The target was a DUF3244 domain-containing protein from Bacteroides, possibly a single domain of it: MKTTFLLSLLFALFSLNICAEQMVFVKQINLKKSLKGKGQQQPGTRSLEPLDVFAYFNPDAAALSINLDCVYTDVTVSVKSILTGETIQSELYFTPTDIFVNMSGVENGKYLLEISFGETLLSGEFSIE

The starting binder was an antibody Fv: VH: QVQLQESGPGLVKPSETLSLTCTVSGFPVSYRYWHWVRQAPGKGLEWLGVITFGRTTTYNTPFTSRLTISVDTSKNQFSLKLSSVTAADTAVYYCARQYQKALGHWGQGTLVTVSS VL: EIVLTQSPDFQSVTPKEKVTITCRASQSVLLLLHWYQQKPDQSPKLLIKHIETLESGIPSRFSGSGSGTDFTLTINSLEAEDAATYYCQQSNSYPWTFGQGTKLEIK

A model of the two together, with the target as the first chain:
């Protein structure tokens, strides 16, 4: 009697734990576009146009995903610590489509993702928590 | 403004090749990912495949032996060929443009009937 | 292959009510879950990309939520023009897949 109730409760609690452990909150990194170079002279950049690049951090995989919709021959992806300014890693990709950046072993903190190609620099902050 | 329009024969005989073309206006076909999706009458959407940057293709598993997606940059078109068709291939065929891993622009669709 | 299962298959609802449509993925699709609206005899239309991002021109009564494998499309105050079939779609892995659809009718 009491044992059957406890077993049913344990099964229900176990089921909830399994479901909760499978839920992953992943958020898009808010990429902002700028031009490489000093003395920005392009006033009124039409920044309302959709970006050809989409990025997010997956905390369960400890990885960045960067998806490109257009052809870029040389794409540099860099991750920098916001606190220290240290470059955690920087990689050049030749004509990439999807980019996967392993962040395993990187300490908790705030980071700056930078993606550069041609005269364009995209940057956005993300957190490892 | 990007527009996509499917064209091709509306009737195809069994065992023949279904051939469709998507004409793209307002954007170069060689700069993005281009998809084909179909919908059998009264049924849901079925992804067929994609051509990436005008060259690389990926096809849905059941179609790997029958499906060819190609690009003609001079006409700003991409095309679908599906060989050895049966009545099960009767559907509305859509072309679509990828944006940030979603399908943001769709053609109007064209019905292809496979019948003797 | 990632299977997307929508619920319900069909729903008849009263105008101005809140409507909820669910989509469950057989494995994680991360942020790469999108919602489409298809009215009779029309092409599908992208409503929401990346779980919650409304496309330009989509009314604010539409919203998306969820994570990983469980996702929801919400219409907060249903309008007559919202009668359509709704599809979820994942682009996390090839082949890309759609849910079976949810047909929404107005009472």

The modeled site combined target strands carrying Phe54, Tyr56 and Asn67 with the neighboring loops. Light-chain Leu30, Leu31, Leu32 and His50 covered a patch around target Val26, Gln28, Phe54 and Tyr56. Heavy-chain Phe53 lay against target Asp69, Cys70, Val71 and Thr97, while heavy-chain Gln100 hydrogen-bonded to the target backbone. Salt bridges joined heavy-chain Arg32 to target Asp52 and Asp69, and heavy-chain Lys101 to target Asp98.

Residues are numbered sequentially along each chain, not by an antibody scheme. No binder was made or assayed; all structures and binding effects are predictions.

Introducing light-chain L30Q/L31H was predicted to lower binding sharply. In the starting design, both CDR-L1 leucines had rested on target Val26, and Leu31 had also reached target Lys27, Gln28 and Tyr56. The variant could not be placed reliably, so its contacts were unknown. Polar side chains probably suited this largely hydrophobic patch poorly, although neither swap was examined alone. The starting sequence remained the working design.

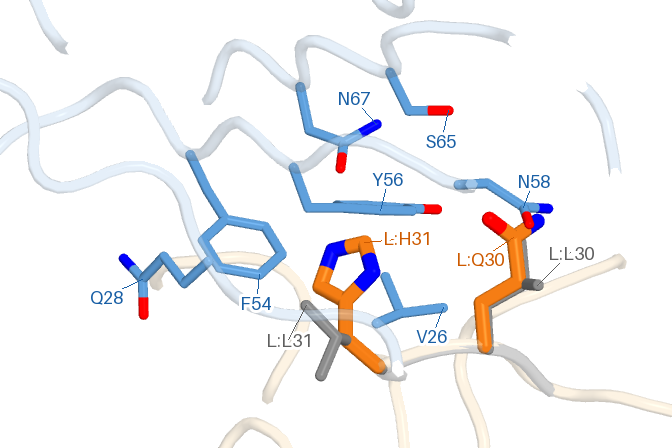
Light-chain L30Q/L31H is laid onto the earlier pose, with old side chains in gray, new ones in orange, and target residues including Val26, Gln28 and Tyr56 in blue. These views use one predicted model apiece and draw its polar contacts as dashes; the discussion ignores those that don't recur across predictions.

Against the working design, heavy-chain S30W likely lost heavily on predicted binding and was dropped. The small CDR-H1 serine had only grazed target Val71, and with tryptophan no dependable binding pose emerged. The bulky indole may have crowded the loop or the interface edge, but no contacts were available to confirm this.

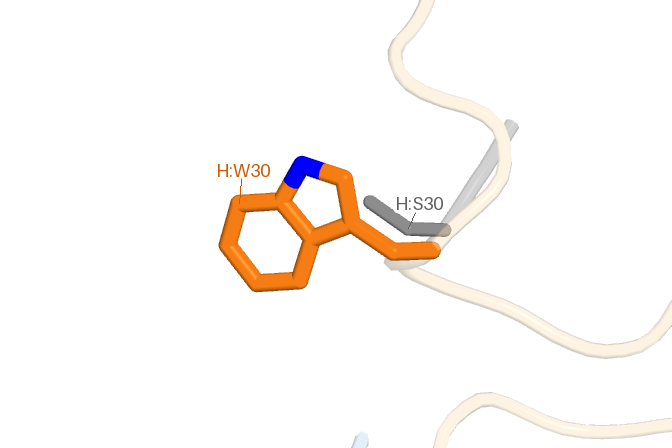
Heavy-chain S30W is shown, with no target residue near enough to draw.

The modeled complex suggested that heavy-chain Y31E tightened binding, and this became the working design. Like the tyrosine, the glutamate only brushed target Asp69, Cys70 and Val71. Neighboring heavy-chain Arg32 even lost its salt bridge to target Asp69, so the contacts did not explain the gain.

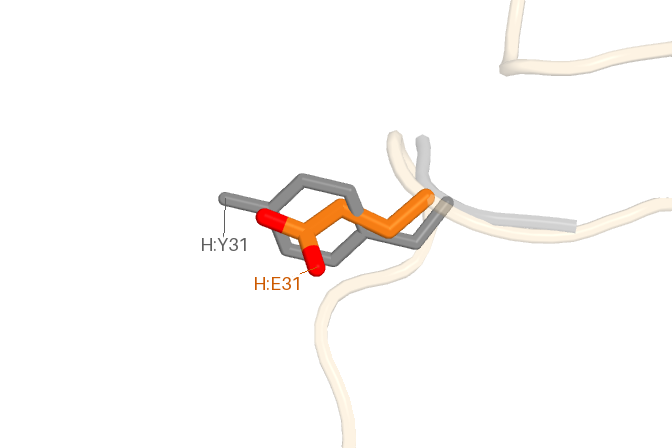
Heavy-chain Y31E is shown, with no target residue within drawing range.

Introducing heavy-chain Y33N/F53Y left predicted binding about the same. The shorter Asn33 gave up the contact that Tyr33 had made with target Thr97. Heavy-chain Tyr53 kept the packing of the phenylalanine and added hydrogen bonds to the backbone of target Cys70 and Pro96. Elsewhere, heavy-chain Glu31 settled against target Cys70, and light-chain Leu30 against target Asn58. These gains and the loss may have canceled, and the pair was not kept.

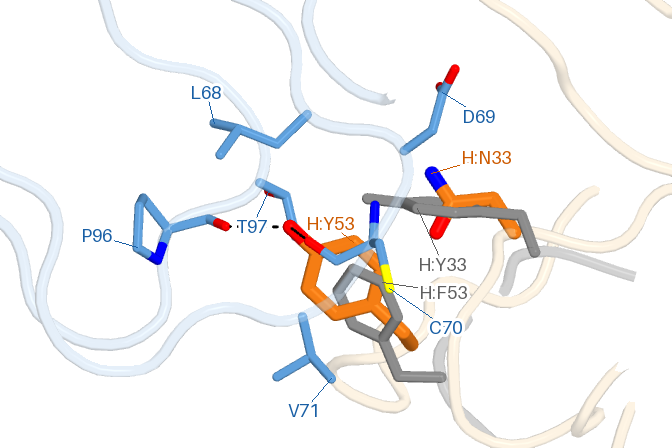
Heavy-chain Y33N/F53Y is shown with target Leu68 to Val71, Pro96 and Thr97.

Against the working design, heavy-chain F53Y with light-chain L31I likely won on computed binding, and both swaps were carried forward. Light-chain Ile31 retained the leucine's contacts with target Val26, Gln28 and Tyr56 and also reached Phe54. Heavy-chain Tyr53 here touched only target Cys70 and Val71, losing Asp69 and Thr97 and forming no hydrogen bond. A better fit of the β-branched isoleucine to the hydrophobic patch was plausible, but the gain could not be assigned to either swap.

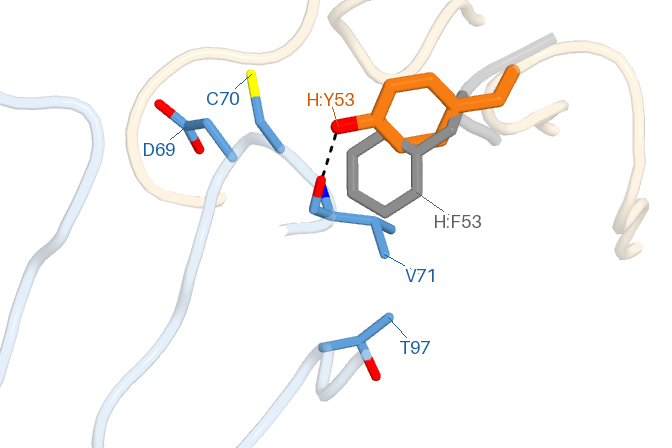
Heavy-chain F53Y is shown with target Asp69, Cys70, Val71 and Thr97.

Modeling suggested that heavy-chain K101H with light-chain L30T loosened binding, so the working design stood. The histidine kept the lysine's contact with target Asn67 and added Phe54, but exchanged the salt bridge to target Asp98 for hydrogen bonds to Asn67 and Asp98. The threonine stayed against target Tyr56 and also hydrogen-bonded to it, while heavy-chain Arg32 lost contact with target Cys70. The new hydrogen bonds may not have repaid the loss of a charge pair, a hydrophobic leucine, or both.

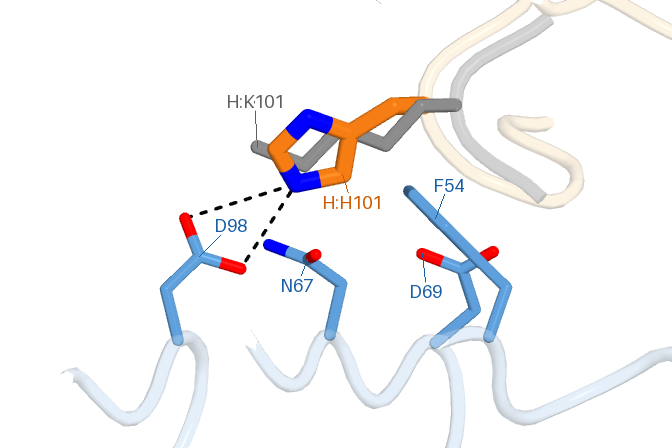
Heavy-chain K101H is shown with target Phe54, Asn67, Asp69 and Asp98.

Introducing heavy-chain E31M lowered predicted binding, and glutamate was retained. Methionine packed against target Cys70, whereas glutamate had merely skirted Asp69 and Cys70, so the contacts did not account for the loss. Glutamate had now outperformed both tyrosine and methionine, perhaps because this edge position favored a charged, well-solvated side chain.

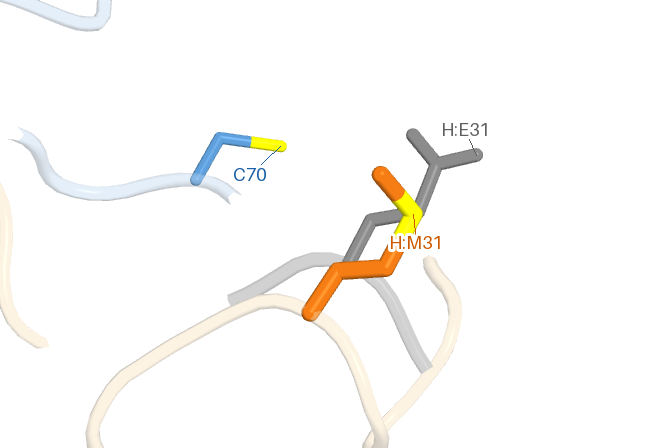
Heavy-chain E31M is shown with target Cys70.

Against the working design, light-chain H50F likely lost on modeled binding by a wide margin and was discarded. The CDR-L2 histidine had been resting on target Phe54 and hydrogen-bonding to Gln28. Phenylalanine touched both residues but lacked the ring nitrogens needed for that bond. Leaving the glutamine amide without its polar partner was the probable cost.

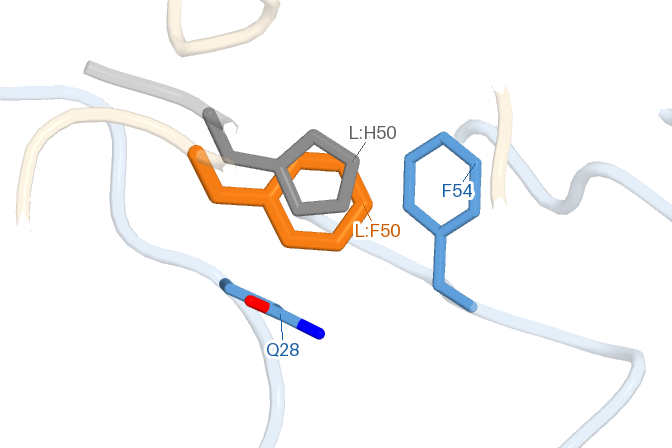
Light-chain H50F is shown with target Gln28 and Phe54.

The modeled complex suggested that heavy-chain P28S/A102S did not appreciably change binding. Neither position, in CDR-H1 and CDR-H3 respectively, engaged the target consistently before or after the swaps, in keeping with the neutral result. The serines were not carried forward.

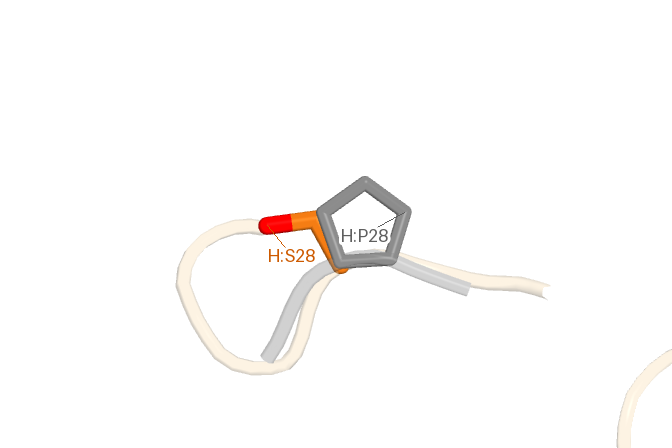
Heavy-chain P28S is shown, with no target residue close enough to appear.

Introducing heavy-chain G54L raised predicted binding and gave a new working design. The CDR-H2 glycine had made no lasting contact, whereas leucine reached target Thr95 and Thr97. Heavy-chain Glu31 also gained packing and a backbone-to-backbone hydrogen bond with target Val71, and light-chain Leu32 met target Tyr56, although heavy-chain Arg32 lost contact with target Cys70. The leucine probably covered unused surface on the threonines and may have helped seat the other loops.

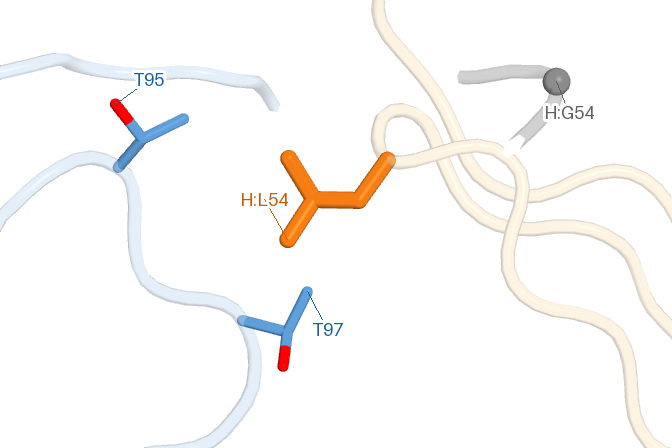
Heavy-chain G54L is shown with target Thr95 and Thr97, the old binder laid onto the new pose.

Against that working design, heavy-chain Y53A likely lost on predicted binding, and the tyrosine stayed. By this stage its ring spanned target Cys70, Val71, Pro96 and Thr97, with a hydrogen bond to the Pro96 backbone. Alanine reached only Val71. Heavy-chain Leu54 gained a contact with that target valine, but heavy-chain Glu31 lost its hold on it, and light-chain Leu30 left target Asn58. The large ring appeared to bridge target loops that a methyl group could not.

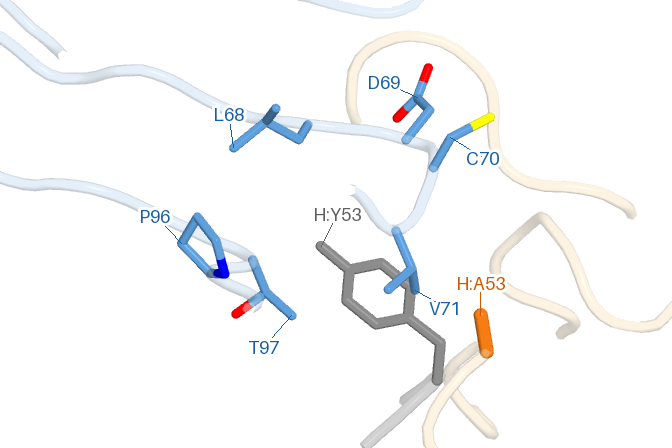
Heavy-chain Y53A is shown with target Leu68 to Val71, Pro96 and Thr97.

The model indicated that heavy-chain Q98N tightened binding, and the swap was kept. The CDR-H3 glutamine had scarcely met target Asp69, whereas asparagine hydrogen-bonded to it. Shortening the side chain by one methylene probably placed the amide better for the carboxylate. Heavy-chain Phe27 and Arg32 also came to rest on target Cys70, while the arginine gave up its salt bridge to target Asp52.

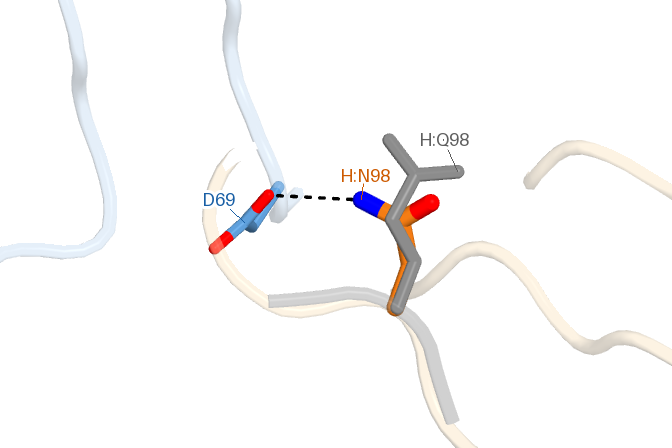
Heavy-chain Q98N is shown with target Asp69.

Introducing heavy-chain F27R was predicted to leave binding essentially intact. The new arginine made no stable contact where phenylalanine had touched target Cys70. Heavy-chain Arg32 regained its salt bridge to target Asp52, but lost both the packing and the salt bridge it had by then with Asp69. The exchange may have been roughly even, with the phenylalanine contact contributing little. The working design was unchanged.

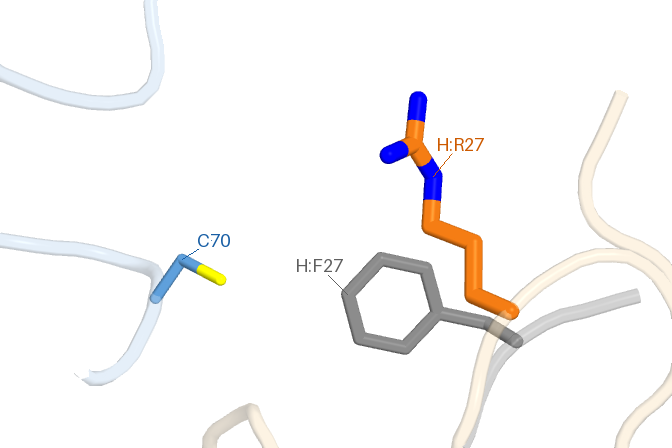
Heavy-chain F27R is shown with target Cys70.

Against the working design, heavy-chain R32H with light-chain H50F likely lost on computed binding and was not adopted. Heavy-chain His32 still touched target Asp69, but lacked the arginine's salt bridge to it and the contact with target Cys70. Light-chain Phe50 again packed against target Gln28 and Phe54 without the hydrogen bond. Because H50F had been unfavorable alone in an earlier design, the separate effect of R32H remained uncertain.

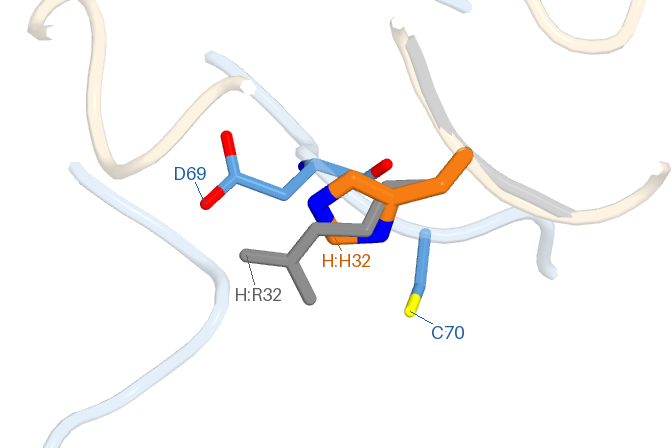
Heavy-chain R32H is shown with target Asp69 and Cys70.

The best design overall carried heavy-chain Y31E/F53Y/G54L/Q98N and light-chain L31I. It was predicted to bind far better than the start, and its interface was modeled with confidence.

Its sequence was: VH: QVQLQESGPGLVKPSETLSLTCTVSGFPVSERYWHWVRQAPGKGLEWLGVITYLRTTTYNTPFTSRLTISVDTSKNQFSLKLSSVTAADTAVYYCARNYQKALGHWGQGTLVTVSS VL: EIVLTQSPDFQSVTPKEKVTITCRASQSVLILLHWYQQKPDQSPKLLIKHIETLESGIPSRFSGSGSGTDFTLTINSLEAEDAATYYCQQSNSYPWTFGQGTKLEIK

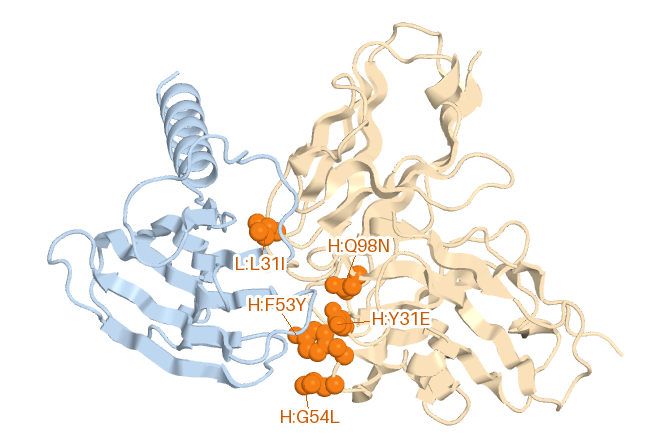
The whole final complex is shown with the target in pale blue, the binder in pale orange, and side chains that differ from the start as orange spheres.

Taken together, the predictions favored aliphatic side chains at light-chain positions 30 to 32, covering target Val26, Phe54 and Tyr56, beside a hydrogen-bonding histidine at light-chain position 50 for target Gln28. Over the target loops bearing Cys70, Val71, Pro96 and Thr97, they favored a large aromatic residue at heavy-chain position 53 and leucine at 54, with glutamate at the peripheral heavy-chain position 31. The target's acidic residues were matched by polar or positive partners: heavy-chain Asn98 and Arg32 for Asp69, and heavy-chain Lys101 for Asp98, although the two basic residues were swapped only in combinations. Heavy-chain Tyr33, Tyr99 and Gln100 completed the interface, but their individual contributions were not isolated.

The predictions disfavored making light-chain positions 30 and 31 polar together, placing tryptophan at heavy-chain position 30, trimming heavy-chain Tyr53 to alanine, and replacing light-chain His50 with a nonpolar ring. Added packing or hydrogen bonds did not by themselves ensure better predicted binding.